User: I have a 70-residue minibinder modelled against a lipocalin family protein from Flavobacterium, and I want to learn what makes a design better against this target. The sequences are below.

Target sequence: MIPLESKWDLVKVGTVVDGVENLTDPPQNASGCRKDYLDLKLDNTATMGDYDSTISACALTETKGIYSRSHNDLTISISGTTQVSDIMNLTNKELKLKNKATGVISVYSR

Starting binder sequence: NSSSSSRASIMMFREIRVLIFIAERARGRRSERLIEVIASLIRQMPDPEMRRELMQMLMRVRRRNRRRSQ

The two are predicted to dock like this:
């Protein structure tokens, strides 16, 4: 019903500190670069976009892989390395992920 | 071929940098607890160059925290 397939812009990042979720603007946002993104396509390809404000005027690096979903687990595989996240929230406007290995929370919007 | 494995590690590198950023903004005991967790995660990185770079970033945060408490 709620589609996962979309280009999702990163709007908040965080983790749990002392039992409380702490969200902040993504660290790469200091120079007004465009937002990092996660593009999940219908053909199961995934593209991660990273704008680097520290090296050049917002140079974009794209990393491509595949993704799959099983219930509330989102798996992204890049060059044989796998990241598994909990889908903590999925609405028409928000995708909230928590990386199971790092505990990092990423909040995306579309 | 081995350069493609560094691309595969970029996702974890990015997330550890987020944790370091949060630790830098945190205060006192909270920052120290985060630094310990981050050090453990850095040790799990397969790429030794990434481990060294991230540890350098983490130590700068720890030094800054100590200067502020002095």
């Amino acid at each position: 019903m709620i589609p996962l397939e979309s280009k999702w812009d990163l709007v908040k990042v965080g983790t749990v500190v002392d039992g409380v979720e702490n969200l902040t603007d993504p660290p790469q946002n200091a120079s007004g670069c465009r937002k990092d993104y996660l593009d999940l396509k219908l053909d199961n390809t995934a593209t991660m976009g990273d704008y680097d404000s520290t090296i050049s005027a917002c140079a974009l690096t794209e990393t491509k892989g595949i993704y799959s979903r099983s219930h509330n687990d989102l798996t992204i595989s890049i060059s044989g390395t796998t990241q598994v996240s909990d889908i903590m929230n999925l609405t028409n406007k928000e995708l909230k992920l928590k990386n199971k290995a790092t505990g990092v929370i990423s909040v995306y919007s579309r | 071929n081995s350069s493609s494995s560094s691309r595969a590690s970029i996702m974890m590198f990015r997330e550890i940098r987020v944790l370091i950023f949060i630790a830098e903004r945190a205060r006192g005991r909270r920052s120290e607890r985060l630094i310990e967790v981050i050090a453990s995660l850095i040790r799990q990185m397969p790429d030794p160059e990434m481990r060294r770079e991230l540890m350098q970033m983490l130590m700068r945060v720890r030094r800054r925290n100590r200067r502020r408490s002095q």

How does the starting design sit on the target?

Model: Every structure and every binding outcome discussed here comes from a model; none of it is measured, and whether any of these designs really binds is unknown. In the modelled complex, two binder helices make the contacts. On the first, Ala8 lies on the target's Thr81, and Met11 covers the target's Met48, Ile78 and Gln83. Arg14 forms a salt bridge with the target's Asp36, and Glu15 hydrogen-bonds to the target's Asn99 and Thr102. Further along, Val18, Leu19, Phe21 and Ile22 rest against the target's Val13, Thr15, Pro27 and Gly14 among others. On the second helix, Arg30 and Leu34 meet the target's Val17, Arg33 pairs with the target's Asp18, and Leu41 touches the target's Thr102.

User: Take the mutant R7H/E15K/I22T. Does it hurt or help the binder's predicted binding to the target?

Model: In the parent, which is the starting design, Arg7 only grazes the target's Thr63 and Ile78, Glu15 hydrogen-bonds to the target's Asn99 and Thr102, and Ile22 sits on the target's Gly14. The mutant hurts, with predicted binding far worse, so the parent stays. The model gives no trustworthy pose, so the new contacts can't be read. Reversing the charge at 15 and putting a polar threonine at 22 are both plausible causes, but the three mutations are not separated.

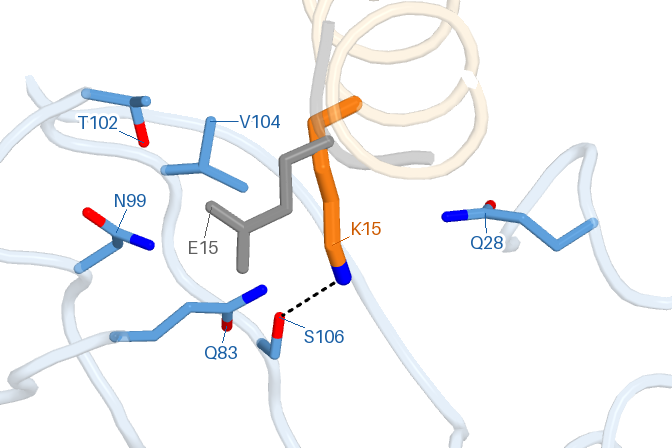
E15K, with the old glutamate in gray, the new lysine in orange and target residues including Asn99, Thr102 and Val104 in blue. Dashes in these pictures mark polar contacts in a single prediction; a bond that most other predictions lack is treated as absent in the text.

User: Does R14K/F21H/L34I improve predicted binding to the target?

Model: Arg14 bridges to the target's Asp36 and lies against its Asp50, Phe21 covers the target's Thr24 and Pro27, and Leu34 rests on the target's Val17. Yes, predicted binding improves, and this mutant becomes the parent. Lys14 now forms its salt bridge with the target's Asp50, His21 keeps the contact with the target's Pro27, and Ile34 stays on the target's Val17. Each replacement keeps something of the old character: a positive charge, an aromatic ring, a greasy side chain. Which of them brings the gain can't be told from the three together.

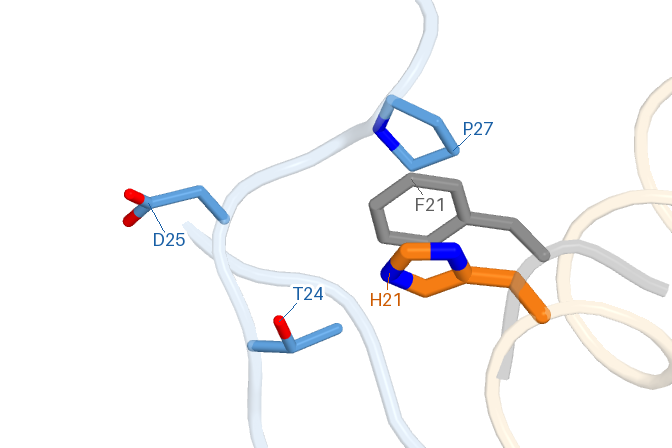
F21H beside the target's Thr24, Asp25 and Pro27.

User: If E15D were the only difference from the parent, would predicted binding remain the same?

Model: Glu15 hydrogen-bonds to the target's Asn99 and Thr102 and lies against its Val104. No, it would increase, so E15D is carried forward. Asp15 holds both hydrogen bonds and the Val104 contact, and adds packing on the target's Thr102. The likely reason is that the shorter acid keeps the same charge and polar partners while fitting more closely.

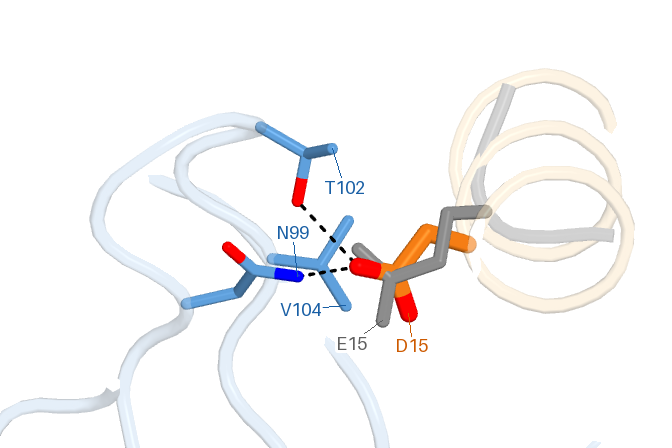
E15D beside the target's Asn99, Thr102 and Val104.

User: I need a binder predicted to be at least as good as the parent. Does the K14Y mutant clear that bar?

Model: In the parent, Lys14 forms salt bridges with two target acids, Asp36 and Asp50. No, the mutant falls short: predicted binding is worse, and Lys14 stays. Tyr14 hydrogen-bonds to the target's Asp50 and packs on the target's Gln28, while the binder's Arg25 loses its hydrogen bond to the target's Thr24. A neutral tyrosine can't replace a positive charge facing two negative ones, which probably accounts for much of the drop.

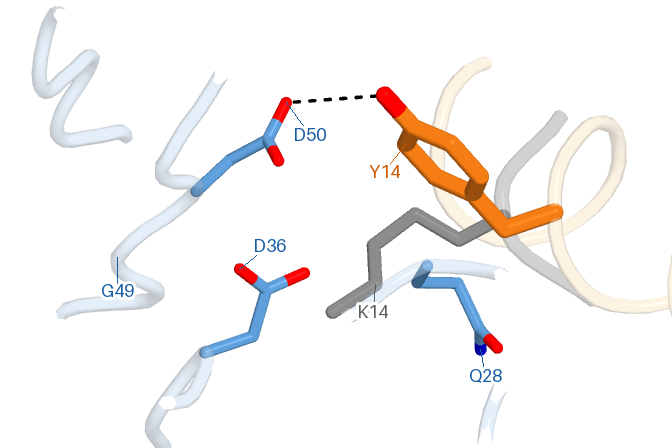
K14Y beside the target's Gln28, Asp36, Gly49 and Asp50.

User: Comment on whether R29Y favours or disfavours predicted binding to the target.

Model: Arg29, on the second helix, forms a salt bridge with the target's Asp18. The mutation does neither: predicted binding is about the same, and the parent is kept. Tyr29 only skims the target's Asp18, so the salt bridge is gone at little apparent cost. One possible reason is that the binder's Arg33 also pairs with that aspartate, leaving its charge answered.

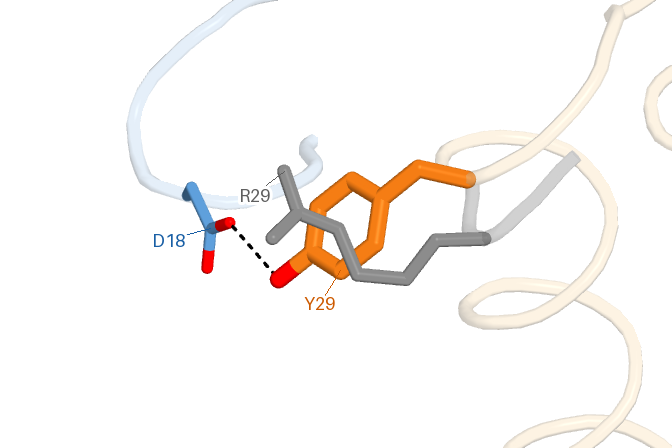
R29Y beside the target's Asp18.

User: Tell me whether L19K/R33Y/L41T improves the predicted affinity of this binder for the target.

Model: Leu19 packs on the target's Thr15 and Val104, Arg33 covers the target's Val17 and bridges to its Asp18, and Leu41 rests on the target's Thr102. No, predicted affinity drops, and by a large margin, so none of the three is kept. No reliable pose comes out, and the new contacts stay unknown. The mutant puts a charge where a greasy side chain was and removes another charge facing an acid; either could do harm, but the set can't be divided.

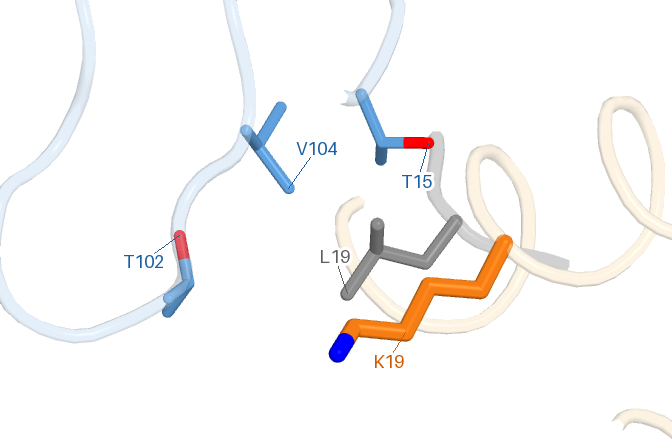
L19K beside the target's Thr15, Thr102 and Val104.

User: Does M12Y hurt or help predicted binding to the target?

Model: Met12, on the first helix, packs on the target's Thr102. The mutation hurts: predicted binding is worse, and Met12 remains. Tyr12 makes only a glancing contact with the target's Ala101 and loses the packing on Thr102. The bulkier, more rigid ring probably doesn't settle where the flexible methionine does.

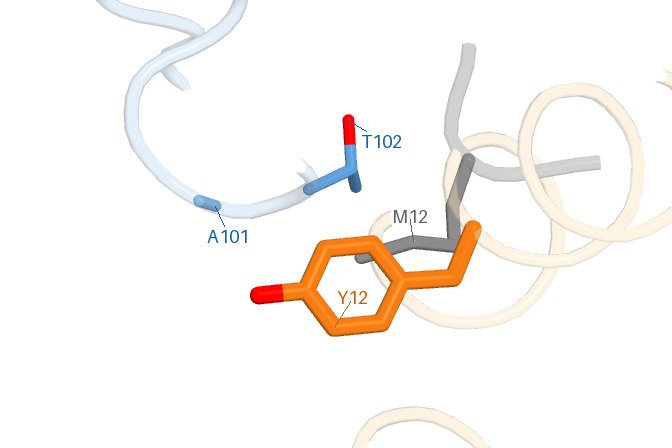
M12Y beside the target's Ala101 and Thr102.

User: Does I22V improve predicted binding to the target?

Model: Ile22 packs on the target's Gly14 and Thr15. Yes, predicted binding improves, and Val22 joins the parent. The new side chain reaches the target's Val13, Gly14 and Asn22. There are losses nearby: the binder's Val18 no longer touches the target's Val104, nor Arg30 the target's Val17. The likely reason for the gain is that a slightly smaller greasy residue fits better in this stretch.

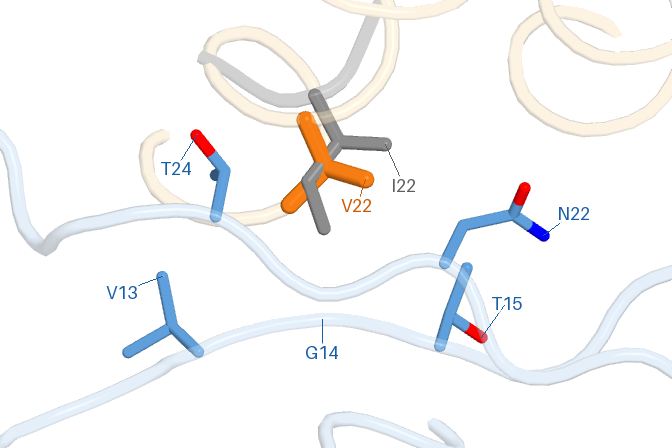
I22V beside the target's Val13, Gly14, Thr15, Asn22 and Thr24.

User: If D15L were the only difference from the parent, would predicted binding remain the same?

Model: Asp15 hydrogen-bonds to the target's Asn99 and Thr102 and packs on its Thr102 and Val104. No, it would decrease, and by a lot, so Asp15 stays. Leu15 keeps only the contact with the target's Val104. Elsewhere the binder's Lys14 gains a salt bridge with the target's Asp36 and a hydrogen bond to the backbone of its Tyr51, yet these don't rescue the mutant. Leucine is about the right size but can't hydrogen-bond through its side chain, so the lost polar contacts are the probable cause.

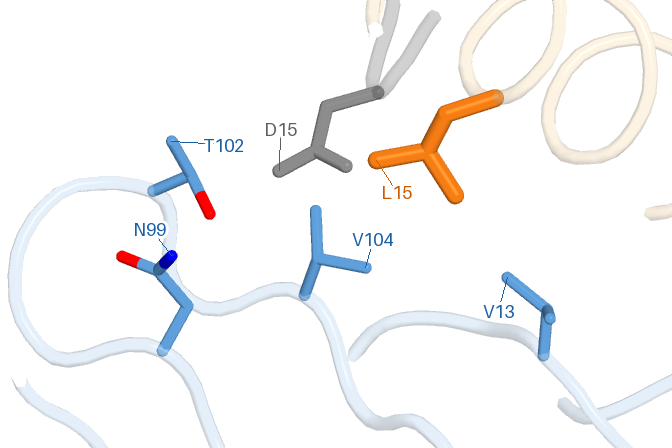
D15L beside the target's Val13, Asn99, Thr102 and Val104.

User: I need a design predicted to at least match the parent. Does S4H/L19T/R30Y clear that bar?

Model: Ser4, in the loop before the first helix, just brushes the target's Ser79, Gly80 and Thr81. Leu19 packs on the target's Thr15 and Val104, and Arg30 on the target's Asn22. No, the mutant falls far short in predicted binding, and the parent is unchanged. The model settles on no dependable pose. Threonine at 19 is smaller and more polar than leucine, which may matter, but two other mutations share the blame.

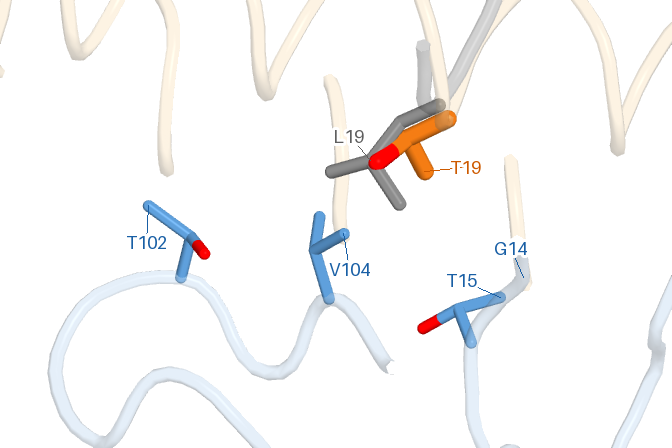
L19T beside the target's Gly14, Thr15, Thr102 and Val104.

User: Comment on whether L19F favours or disfavours predicted binding to the target.

Model: The residue replaced is again Leu19, resting on the target's Thr15 and Val104. The mutation strongly disfavours predicted binding, and here it acts alone, so Leu19 is kept. Again there is no pose worth reading. Phenylalanine is greasy too, so being greasy isn't enough at this position; its larger, rigid ring probably doesn't fit in leucine's place.

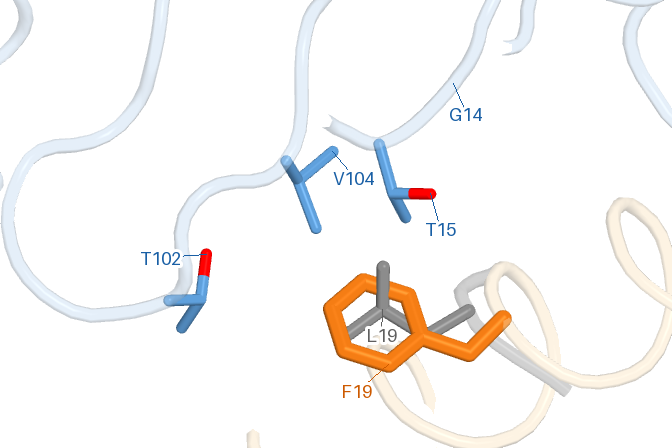
L19F beside the target's Gly14, Thr15, Thr102 and Val104.

User: Does M12T improve the predicted affinity of this binder for the target?

Model: Met12 packs on the target's Thr102. No, predicted affinity drops sharply, and Met12 stays. Thr12 makes no lasting contact with the target. The binder's Arg25 also loses its hydrogen bond to the target's Thr24, and Ile34 its contact with the target's Thr15. Threonine is probably too short to reach what methionine covers.

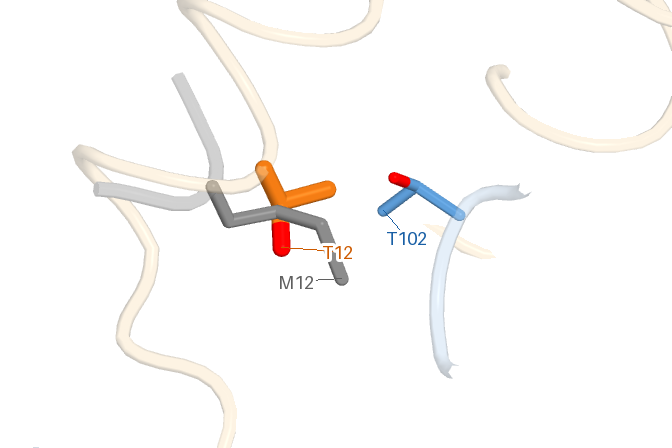
M12T beside the target's Thr102.

User: Does M12K hurt or help predicted binding to the target?

Model: The parent's contact here is the same, Met12 on the target's Thr102. The mutation hurts badly in the prediction and is not carried forward. Lys12 finds no steady partner, and the binder shifts on the target: Met11 moves onto the target's Thr102 and leaves its Thr81 and Gln83, while Lys14 picks up the target's Asp36. Lysine is long enough, so length alone doesn't explain the need for methionine; a charge in a spot that suits a greasy side chain is the likelier problem.

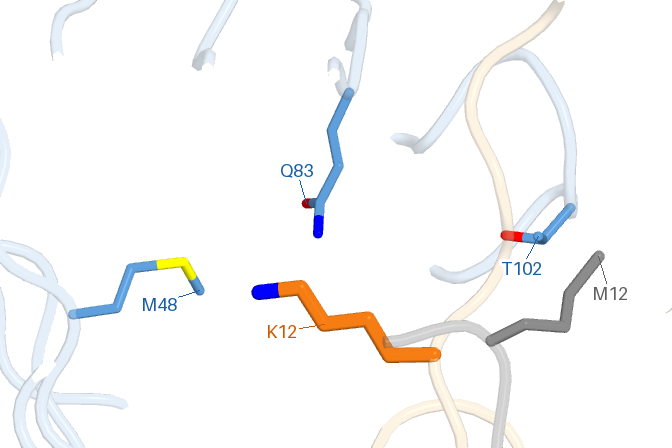
M12K beside the target's Met48, Gln83 and Thr102.

User: Does R33W improve predicted binding to the target?

Model: Arg33, on the second helix, packs on the target's Val17 and forms a salt bridge with its Asp18. No, it makes predicted binding far worse, and Arg33 stays. Trp33 still packs on the target's Val17, but the salt bridge is gone. Since the greasy contact survives, the missing positive charge is the probable reason.

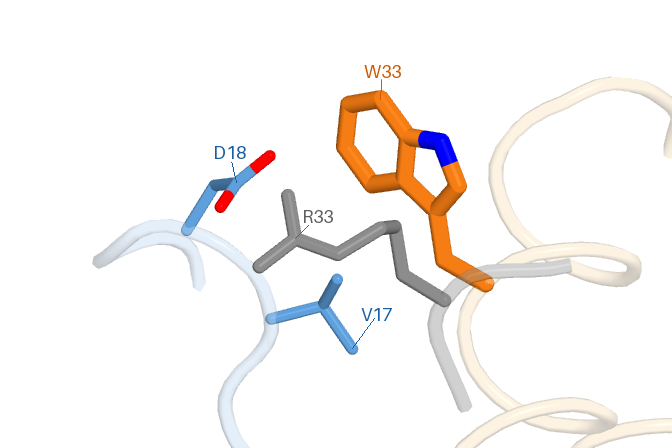
R33W beside the target's Val17 and Asp18.

User: If V18I were the only difference from the parent, would predicted binding remain the same?

Model: Val18, on the first helix, packs on the target's Val13. No, it would increase, so Ile18 enters the parent. Ile18 packs on the same Val13, and the binder's Arg7 moves its contact from the target's Ser79 to its Ile78. The listed contacts hardly change; a little more greasy surface against a valine is a reasonable guess at the cause, no more.

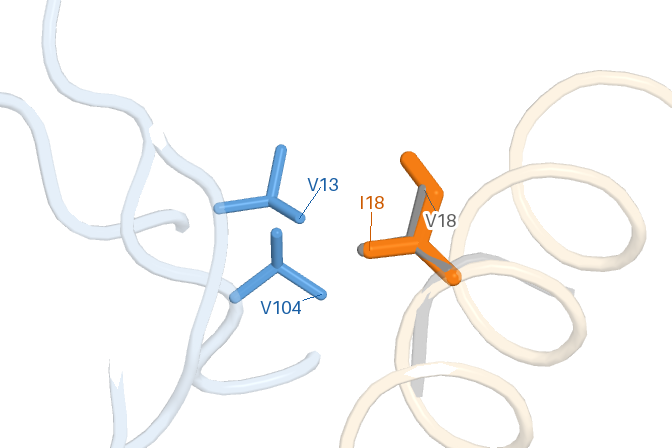
V18I beside the target's Val13 and Val104.

User: I need a binder predicted to be at least as good as the parent. Does the V37I mutant clear that bar?

Model: Val37, on the second helix, makes only slight contact with the target's Val17. Yes, it matches the parent in predicted binding, without surpassing it, so the parent is retained. Ile37 touches the target's Val16 and Val17 just as lightly. The binder's Arg17 gains a hydrogen bond to the target's Thr54, while the binder's Val22 loses its contact with the target's Asn22. With so little contact at 37, a small effect is unsurprising.

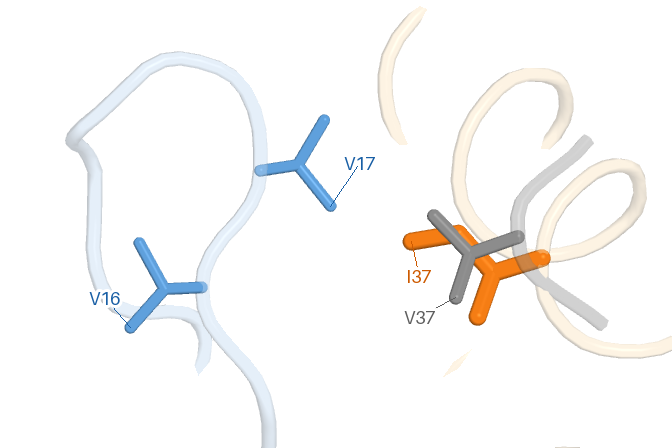
V37I beside the target's Val16 and Val17.

User: Comment on whether M11W/E24A/R30Q favours or disfavours predicted binding to the target.

Model: Met11 packs on the target's Thr81 and Gln83, Glu24 has no steady contact, and Arg30 packs on and hydrogen-bonds to the target's Asn22. The mutant does neither: predicted binding is about the same, and the parent stands. Trp11 packs on the target's Met48 and Gln83. Gln30 keeps the hydrogen bond to the target's Asn22, adds one to the backbone of its Val17 and packs on its Val20. Ala24 still touches nothing, and the binder's Arg7 leaves the target's Ile78. Gains and losses may cancel, but the trio alone can't show that.

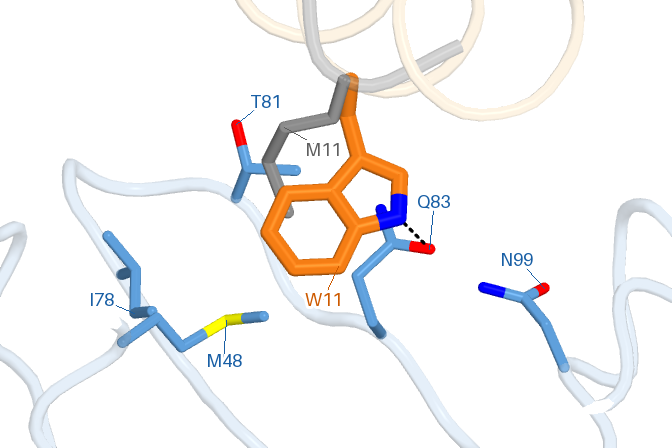
M11W beside the target's Met48, Ile78, Thr81, Gln83 and Asn99.

User: Does S31A improve the predicted affinity of this binder for the target?

Model: Ser31, on the second helix, has no steady contact with the target. No, predicted affinity is steady, and the parent is kept. Ala31 has no steady contact either, which fits the flat result.

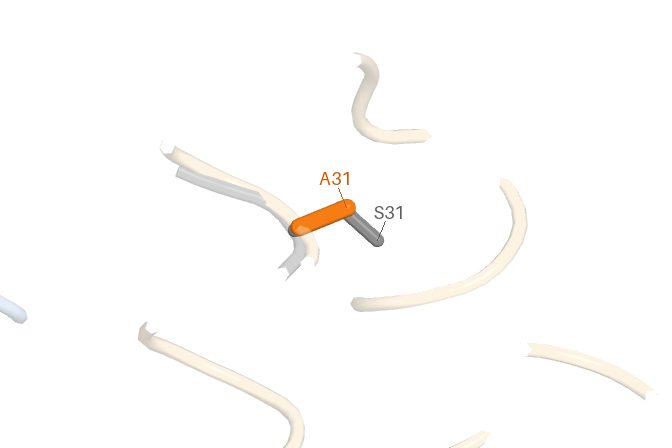
S31A, at a position with no target residue close enough to be drawn.

User: Does M11W, taken by itself, hurt or help predicted binding to the target?

Model: Met11 again starts from the target's Thr81 and Gln83. Alone, the mutation hurts: predicted binding is worse, and Met11 stays. Trp11 packs on the target's Met48, Ile76, Ile78 and Gln83, but the binder's Arg7 loses its contact with the target's Ile78. More contacts at 11 don't bring better predicted binding, and the contacts don't clearly say why. Set against the triple mutant, this suggests that E24A, R30Q or both offset the cost of the tryptophan.

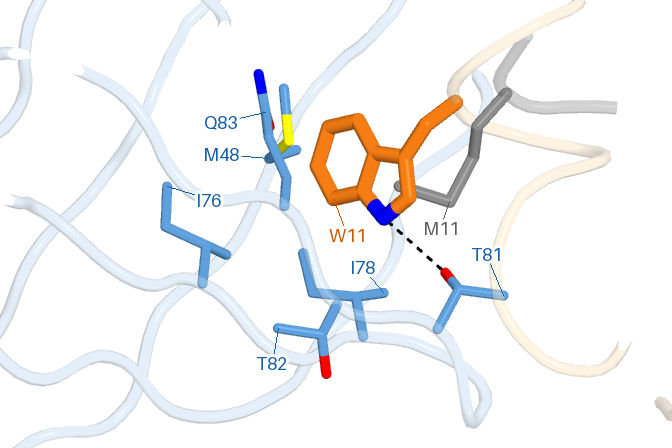
M11W beside the target's Met48, Ile76, Ile78, Thr81, Thr82 and Gln83.

User: Which design is the best overall, and how does it differ from the start?

Model: It is the parent that V18I produced. Relative to the start it carries R14K/E15D/V18I/F21H/I22V/L34I. Its binding is predicted to be far better than the starting design's, and its modelled interface is confident.

Final binder sequence: NSSSSSRASIMMFKDIRILIHVAERARGRRSERIIEVIASLIRQMPDPEMRRELMQMLMRVRRRNRRRSQ

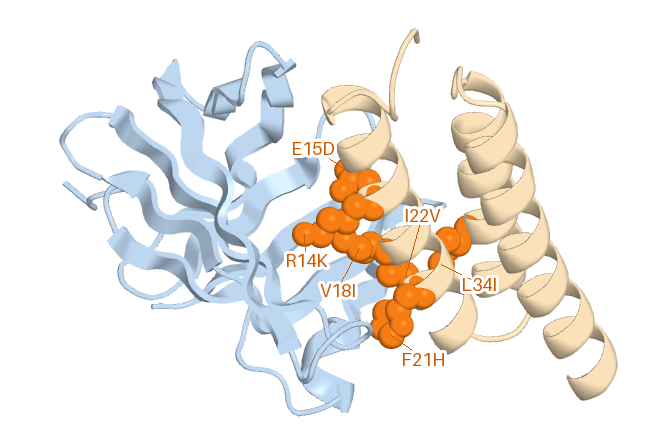
The whole final complex, with the target in pale blue, the binder in pale orange and the side chains that differ from the start as orange spheres.

User: So what does this target want from a binder?

Model: The predictions favor a first helix that mixes greasy and charged positions, each in its place. Position 15 wants a short acid: aspartate beats glutamate, and leucine fails without the hydrogen bonds to the target's Asn99 and Thr102. Position 12 wants methionine, since tyrosine, threonine and lysine all do worse. Position 19 wants leucine; phenylalanine alone fails, and lysine and threonine fail only in company, so the case against those two is weaker. Medium-sized greasy residues suit 18 and 22, with isoleucine favored at 18 and valine at 22, near the target's Val13 and Gly14.

Charge matters where the target is acidic. Position 14 favors lysine over tyrosine, facing the target's Asp36 and Asp50, though lysine's edge over arginine is unproven because R14K arrives with two other mutations. On the second helix, Arg33 looks essential beside the target's Asp18, while Arg29 can go. His21 and Ile34 belong to the improved set, but neither has been tested alone.

Avoid trading a well-fitted side chain for a larger one just to gain contact: tryptophan at 11 touches more of the target and is still predicted to bind less well. Positions 31 and 37 tolerate the small changes tried there, so the predictions give little reason to look for gains in them.